Interviewer: The target is a YgiT-type zinc finger domain-containing protein from Lentisphaerota. Its site mixes greasy side chains with charged ones across strands, loops and a helical stretch, so a binder has to bury the former without leaving the latter stranded away from water.

The target sequence is: MICDNCGKNRAFKRKMTHSYGKGKNLVLIENIPVIDCPDCGEQVLTSDTLKEIENIRKGGDKQLKQRFIPVAQFA

The starting nanobody is: QVQLVESGGGLVQAGGSLRLSCAASGSDIVKSNMGWYRQAPGKQRELVAAIIFRILKSYADSVKGRFTLSRDNAKNTVYLQMNSLKPEDTAVYYCNVSEDGDYWGQGTQVTVSS

Here is the predicted structure of the unmutated complex.
């Protein structure tokens, strides 16, 4: 697809996982839809995706799935 | 104390370009979510462009392909390159950094004449 930043037709859609918070407050956000351009290095979210992430981050919806995650910890 | 200083605003003719800068102190912008917002008279402040999770960028639909967000980590500074400016881009532009709270600069005026 056409990259809005550099104009080359090599951008592609992919999914990414990112996290915020630390320790007990760690939150993962999986399957974030991202447009990735290999030519200029831009990784872009739609405005709607950004709004969804901000709503999750601000805690307006507490219906997050829970998972057990093993933790290794140095002193 | 997080402090943000915007610069680079001014008067430009439609079709022209400006580059806004936001120099940060008291915060490492690489680790922060940051964005540019704008507010025209009588309108609500709106998001123009943002970087989140260190690398993911988002642009308002009205500026896609015309505005580019970048940063210089050595100078702890974020830039907004504004090309193909239109009169509707006229506003005060504010830099925002989000960490444990929201921090705002004082704003820089951008005026695009037709």
């Amino acid at each position: 697809m056409i990259c809005d930043n550099c104009g080359k037709n090599r951008a592609f859609k992919r999914k990414m996982t990112h996290s915020y918070g630390k320790g007990k407050n760690l939150v993962l956000i999986e399957n974030i839809p991202v447009i990735d351009c290999p030519d200029c290095g831009e990784q872009v979210l739609t405005s709607d995706t950004l709004k969804e992430i901000e709503n999750i981050r601000k805690g307006g919806d507490k219906q997050l799935k829970q998972r057990f995650i093993p933790v290794a910890q140095f002193a | 104390q997080v402090q943000l200083v915007e610069s680079g605003g001014g008067l430009v003719q439609a079709g022209g370009s400006l580059r806004l800068s936001c120099a940060a102190s008291g915060s490492d912008i690489v680790k922060s979510n940051m964005g540019w917002y704008r507010q025209a008279p009588g309108k609500q402040r709106e998001l123009v462009a943002a970087i989140i999770f260190r690398i993911l960028k988002s642009y308002a639909d009205s500026v896609k392909g015309r505005f580019t967000l970048s940063r210089d980590n050595a100078k702890n500074t974020v830039y907004l390159q504004m090309n193909s400016l239109k009169p509707e881009d006229t506003a005060v532009y504010y830099c925002n950094v989000s960490e444990d709270g929201d921090y705002w600069g004082q704003g820089t005026q951008v005026t695009v004449s037709s």

Numbering runs sequentially along each chain, with no antibody scheme. How do the two meet?

Designer: Mostly through CDR2. Binder I52, F53 and L56 cover a patch that includes target H18, Y20, V34, L45 and I53. Binder K57 pairs its backbone with target Q43 and L45 and forms a salt bridge with target E42. All structures and outcomes here are computed predictions about the interface, with nothing measured.

Interviewer: What happens with I55V and S58Y, both in CDR2?

Designer: Predicted affinity is higher, and this variant becomes the incumbent, the design that further mutations build on. Serine 58 hydrogen-bonds to the backbone of target L45, whereas tyrosine lies against target T46, S47 and L50. The smaller V55 only grazes the target. Broader coverage by the ring may outweigh the lost hydrogen bond, though the two mutations cannot be separated.

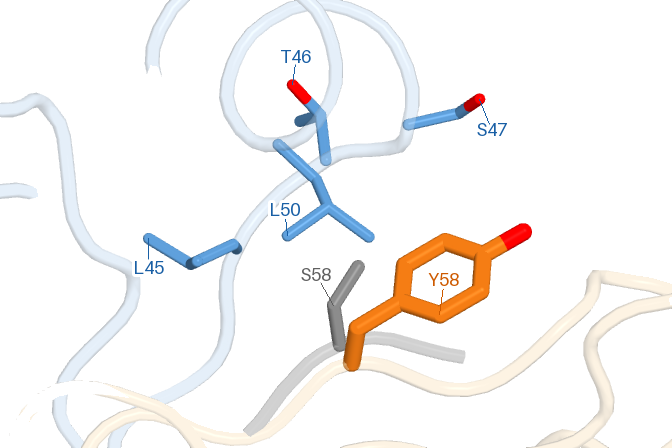
S58Y beside target L45, T46, S47 and L50, with the old side chain gray, the new one orange and target residues blue. Dashes in these pictures mark polar contacts in a single prediction; the text goes by what most predictions agree on, which may be fewer bonds.

Interviewer: And R54G, V55I, Y58S and D102N together?

Designer: That variant ranks lower. Binder positions 55 and 58 return to their original residues and contacts, while 54 and 102 have no stable contact before or after. This fits the idea that serine's hydrogen bond is a poor trade for the ring.

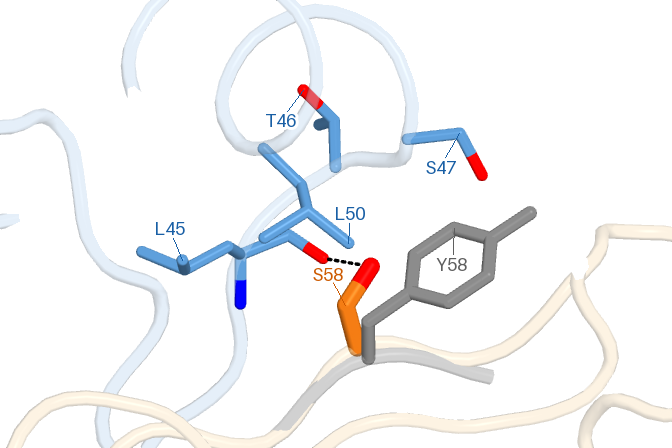
Y58S beside target L45, T46, S47 and L50.

Interviewer: How about L56F in CDR2 with S98Y in CDR3?

Designer: The pair underperforms in silico. F56 keeps leucine's contacts with target H18, V34 and L45 and adds target M16 and Q43, while Y98 reaches target R57. Binder F53 also exchanges contact with target S19 for target R57. The added packing does not explain the decline.

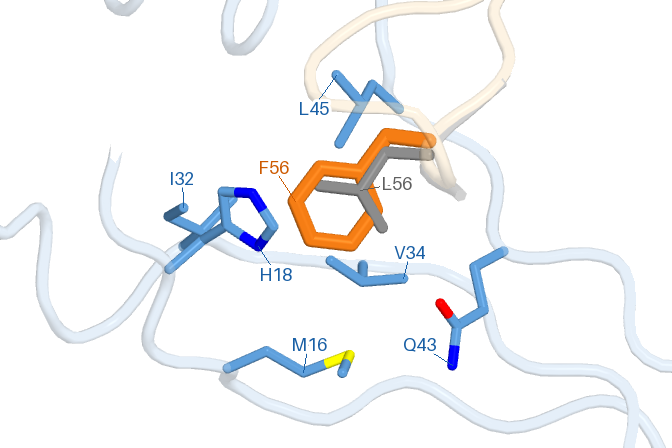
L56F among target M16, H18, I32, V34, Q43 and L45.

Interviewer: What if L56F comes with K31D in CDR1?

Designer: This too is predicted to impair binding. Binder residue 31 has no lasting contact in either form, and F56 and F53 change contacts just as before. The shared mutation suggests that the larger ring carries a cost in these particular surroundings.

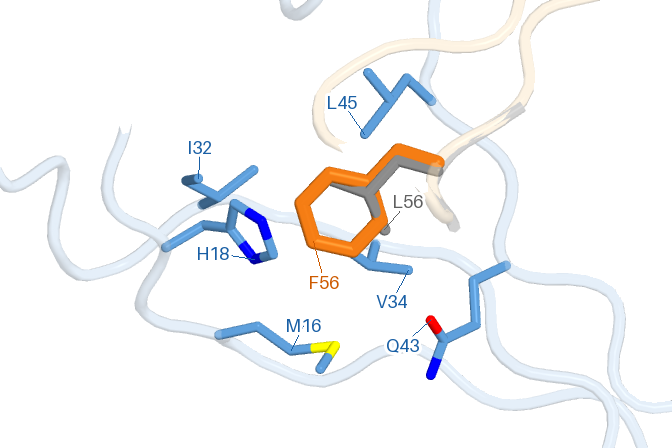
L56F with target M16, H18, I32, V34, Q43 and L45.

Interviewer: What does the CDR2 set F53Q, L56Q, K57N and Y58T do?

Designer: Predicted affinity is far lower, and the complex cannot be placed reliably. The incumbent's F53, L56 and Y58 supply nonpolar surface, and K57 supplies a charge opposite target E42. Neutral polar replacements probably remove much of the incentive to leave water.

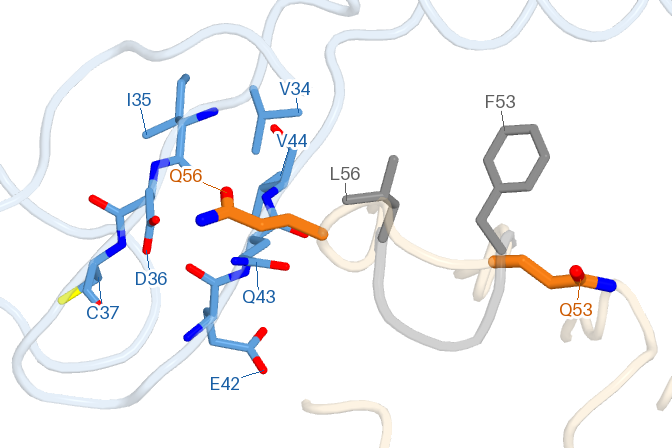
F53Q and L56Q laid onto the earlier design's pose, near target V34, I35, D36, C37, E42, Q43 and V44.

Interviewer: Where does I52F with Y59H land?

Designer: It ranks far lower. F52 still touches target L45 and L50, but swaps hydrophobic target I53 for charged E54. H59 loses tyrosine's hydrogen bond to target E42 and its contact with target V44, and framework T68 loses its bond to target N5. Either excess bulk at 52 or the missing bonds could be responsible.

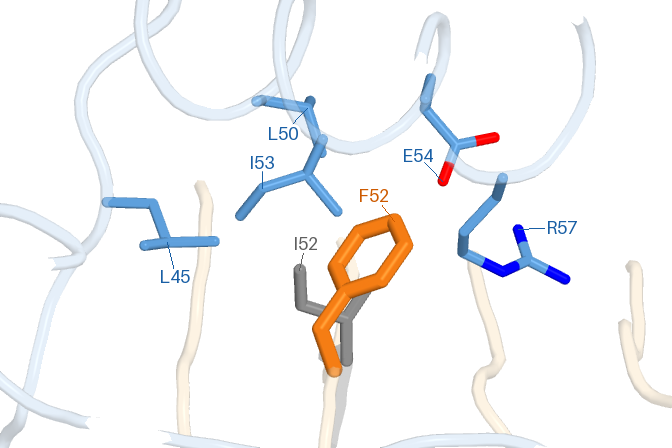
I52F near target L45, L50, I53, E54 and R57.

Interviewer: Take I29L and N33L in CDR1, with I52V and L56F in CDR2.

Designer: The combination is predicted to improve binding and becomes the incumbent. L33 rests against target E54, where asparagine only brushes target R57. V52 makes lighter contact than isoleucine, and F56 now reaches target I32 as well as its earlier partners. Binder L29 stays out of the interface, but binder K31 gains contacts with target Y20 and R57. Perhaps the smaller residue at 52 lets the phenylalanine settle, or perhaps the CDR1 contacts pay for it.

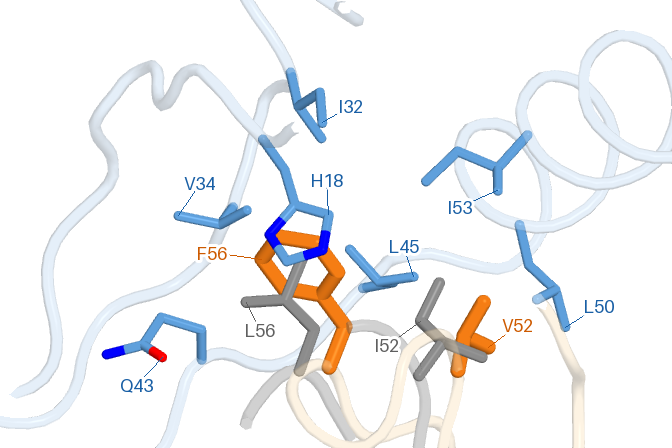
L56F and I52V among target H18, I32, V34, Q43, L45, L50 and I53.

Interviewer: On that background, what do K31D and S98Y give?

Designer: They outperform the incumbent in silico, and both carry forward. D31 keeps lysine's contacts and adds a hydrogen bond to the backbone of target G21. Y98 replaces serine's hydrogen bonds with packing against target R57 and K58, which binder L33 now touches too. The long stems of arginine and lysine make plausible resting places for a ring. Both mutations appear earlier in lower-ranking variants, so their value seems to depend on context.

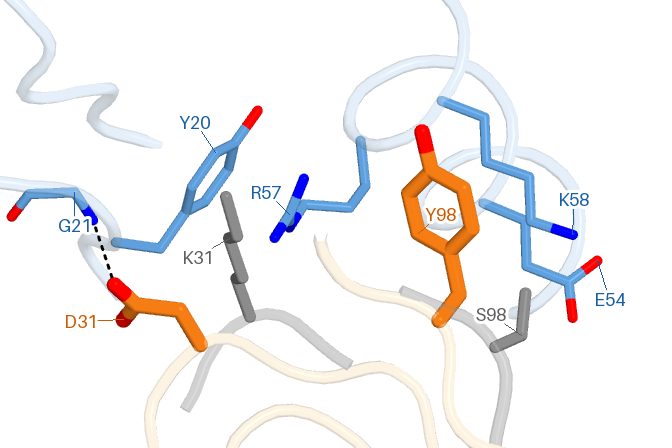
K31D and S98Y with target Y20, G21, E54, R57 and K58.

Interviewer: What comes of D31Y and K57W?

Designer: They are predicted to be strongly deleterious. Y31 loses all of aspartate's contacts, and binder L33 leaves the target helix. W57 preserves the backbone pairing and hydrogen-bonds to target E42, but cannot form the salt bridge. Both the disengaged CDR1 and the missing charge are plausible causes.

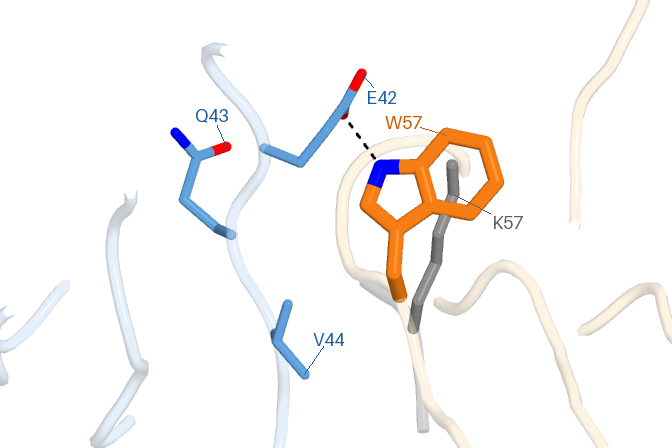
K57W beside target E42, Q43 and V44.

Interviewer: Consider D31E, F56L, Y58Q and Y98L.

Designer: Predicted affinity is much lower. The longer E31 keeps its backbone bond to target R57 but loses target Y20 and G21. L56 no longer reaches target M16 or I32, and L98 shifts from target R57 toward E54. Q58 still covers tyrosine's patch. Removing three aromatic rings probably weakens the packing, though no single mutation can be blamed.

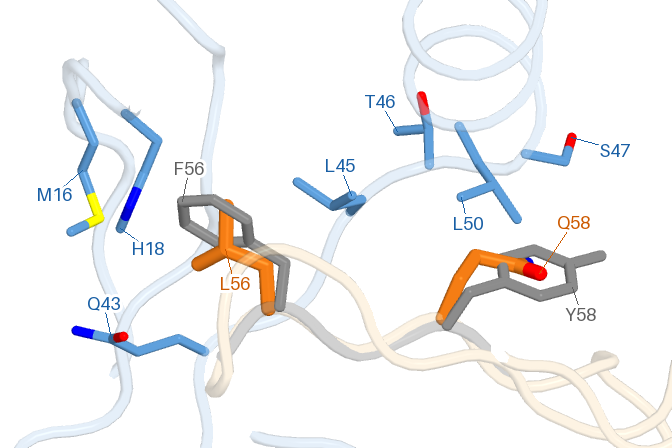
F56L and Y58Q with target M16, H18, Q43, L45, T46, S47 and L50.

Interviewer: How do Y58K and the CDR3 mutation E99I fare?

Designer: The variant ranks lower, and the contacts say little about why. The new lysine touches the same target T46, S47 and L50, and I99 keeps the backbone bond to target R57. A flexible chain may pack less well than a ring, and losing an acid near a basic stretch of the target may also cost something.

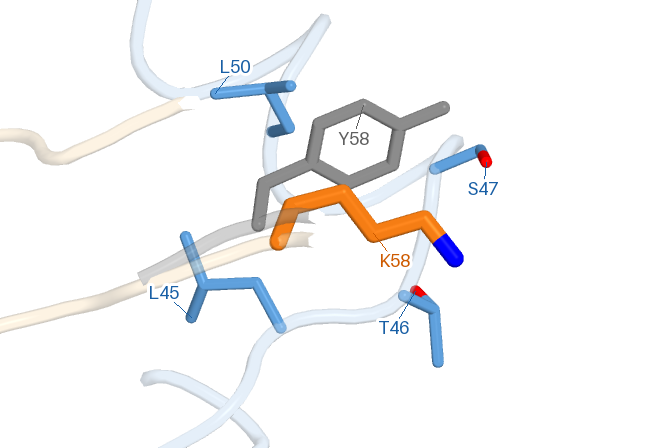
Y58K beside target L45, T46, S47 and L50.

Interviewer: What about F53Y, Y58H, Y98A and D102Y?

Designer: They underperform badly in silico. Y53 retains phenylalanine's partners, target H18, Y20, I29 and I53. H58 gains a bond to the backbone of target L45 but loses target T46. In CDR3, alanine gives up the packing against target R57 and K58, and Y102 offers only a hydrogen bond where aspartate has a salt bridge to target K58. A looser hold on the helix is one likely explanation.

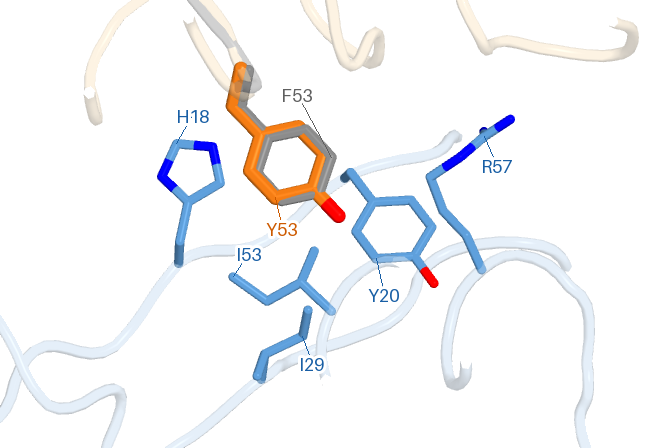
F53Y among target H18, Y20, I29, I53 and R57.

Interviewer: And Y58S paired with Y98Q?

Designer: That is predicted to impair binding. S58 regains its bond to the backbone of target L45 but uncovers target T46 and S47. Q98 hydrogen-bonds to target E54 and, through its backbone, to target R57, in place of the ring's packing. At both positions, new hydrogen bonds seem a weak substitute for buried surface, perhaps because water already satisfies those polar groups.

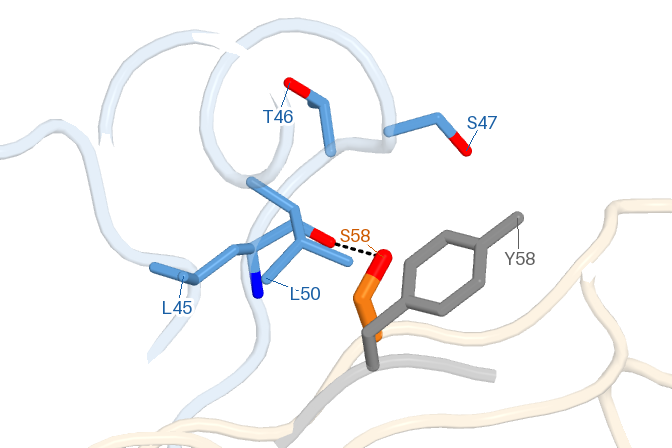
Y58S with target L45, T46, S47 and L50.

Interviewer: Suppose Y58S comes with F56L.

Designer: Then the variant ranks far lower. Serine again covers less, and leucine loses target M16 and I32. The effects spread, as binder L33 loses target R57 and K58, and binder E99 loses its backbone bond to target R57. The CDR2 rings may therefore help position the other loops.

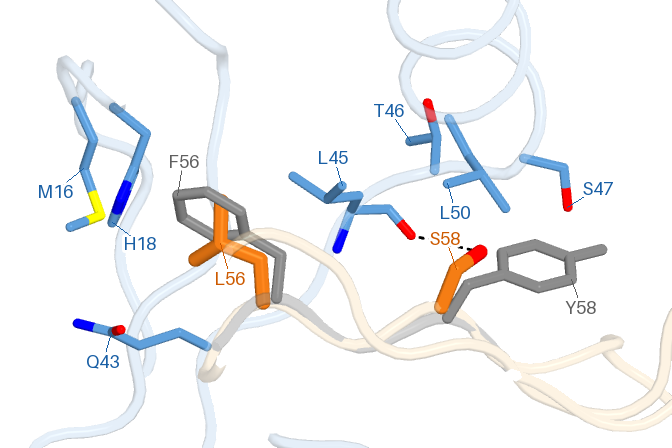
F56L and Y58S near target M16, H18, Q43, L45, T46, S47 and L50.

Interviewer: What is the outcome for L33M, F56I, K57E and Y58W?

Designer: Predicted affinity is far lower. E57 keeps the backbone pairing but puts a negative charge beside target E42, presumably turning attraction into repulsion. I56 misses target M16 and I32, M33 moves toward target Y20 and I53, and binder D31 loses its contacts. W58 hydrogen-bonds to target S47 and touches target L50, but its own worth is unclear among so many changes.

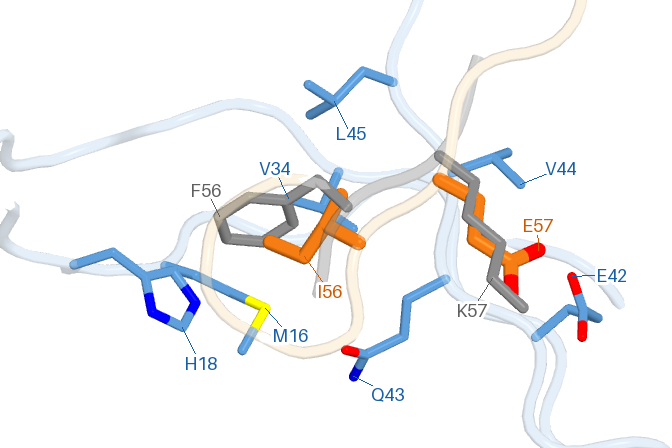
F56I and K57E with target M16, H18, V34, E42, Q43, V44 and L45.

Interviewer: How do V52L and D102E compare with the incumbent?

Designer: They are predicted to be about neutral, so the incumbent stays. Leucine rests against target I53 and R57, whereas valine only skims the surface. E102 loses the salt bridge to target K58, and binder L33 trades target R57 and K58 for L50. Gains and losses may roughly cancel.

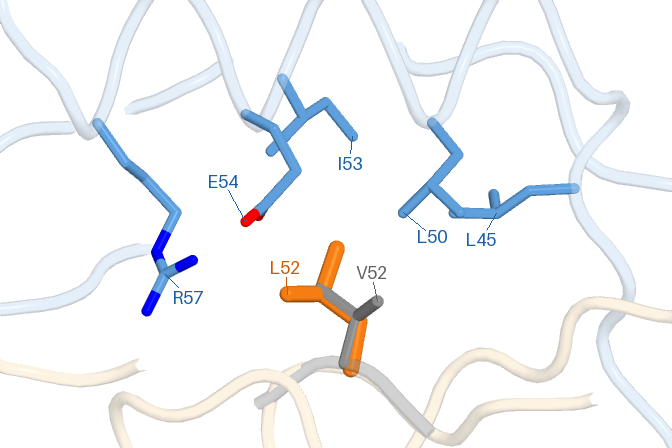
V52L near target L45, L50, I53, E54 and R57.

Interviewer: What follows from F53S and K57Y?

Designer: The pair is predicted to be strongly deleterious, and no dependable binding arrangement emerges. Serine is too small to replace a ring lying across target H18, Y20, I29 and I53, and tyrosine lacks the charge that complements target E42. Losing both features may leave CDR2 without enough to hold it in place.

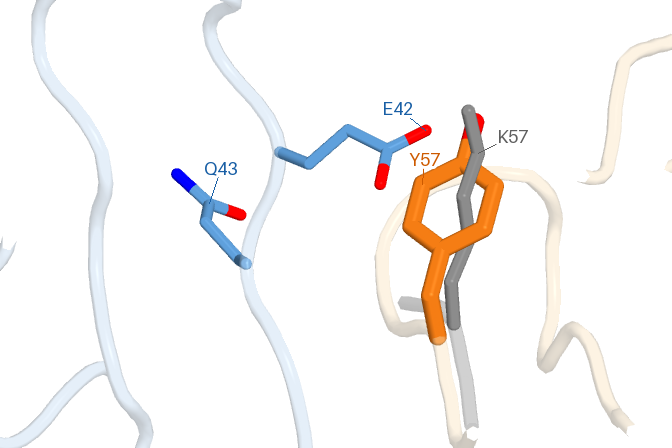
K57Y beside target E42 and Q43.

Interviewer: And F56L with E99D?

Designer: It ranks much lower. Leucine once more gives up target M16 and I32, D99 loses the backbone bond to target R57, and binder L33 loses target K58. The recurring pattern suggests that this background needs phenylalanine's reach, though the shorter acid may contribute.

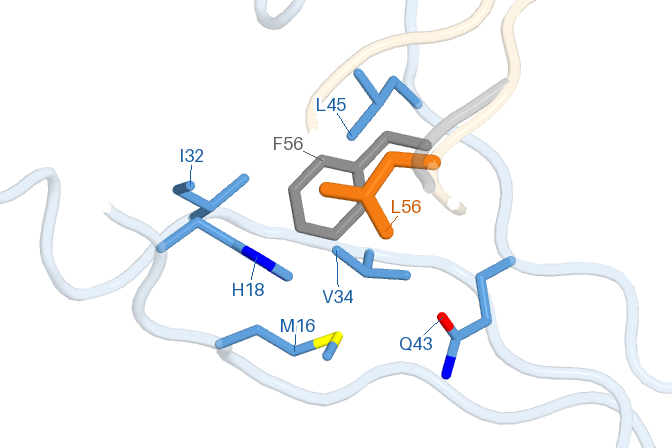
F56L among target M16, H18, I32, V34, Q43 and L45.

Interviewer: Which design is best overall?

Designer: The incumbent carrying I29L, K31D, N33L, I52V, I55V, L56F, S58Y and S98Y. It ranks far higher than the start, and its interface is predicted with confidence.

Its sequence is: QVQLVESGGGLVQAGGSLRLSCAASGSDLVDSLMGWYRQAPGKQRELVAAIVFRVFKYYADSVKGRFTLSRDNAKNTVYLQMNSLKPEDTAVYYCNVYEDGDYWGQGTQVTVSS

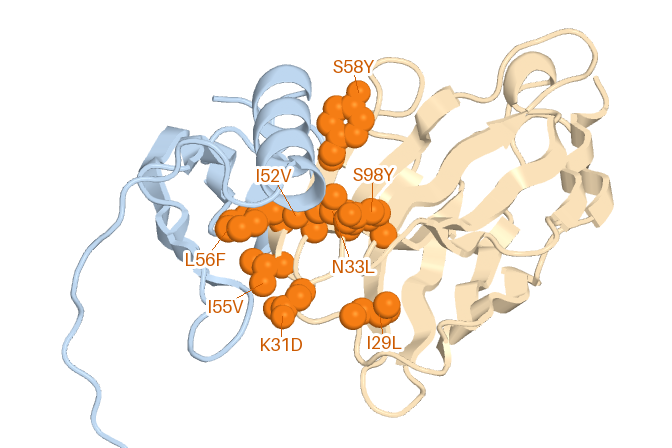
The whole final complex, with the target pale blue, the binder pale orange and side chains that differ from the start as orange spheres.

Interviewer: So what does this target want from a binder?

Designer: The predictions favor an aromatic CDR2, with F53 against target H18, Y20, I29 and I53, F56 reaching target M16 and I32, and Y58 over target T46, S47 and L50. Between them, binder position 57 pairs with the target backbone and does best as a lysine facing target E42. Around that core, they favor a short acid at binder 31 beside target G21, nonpolar L33 and aromatic Y98 against target R57 and K58, and polar links from binder Y59, E99 and D102.

They disfavor small or polar replacements for those rings, a neutral or acidic residue at binder 57, and possibly a ring at binder 52. Every variant changes several residues, so these preferences are inferences, and they depend on neighbors. F56, in particular, is favored only alongside the smaller V52 and the altered CDR1.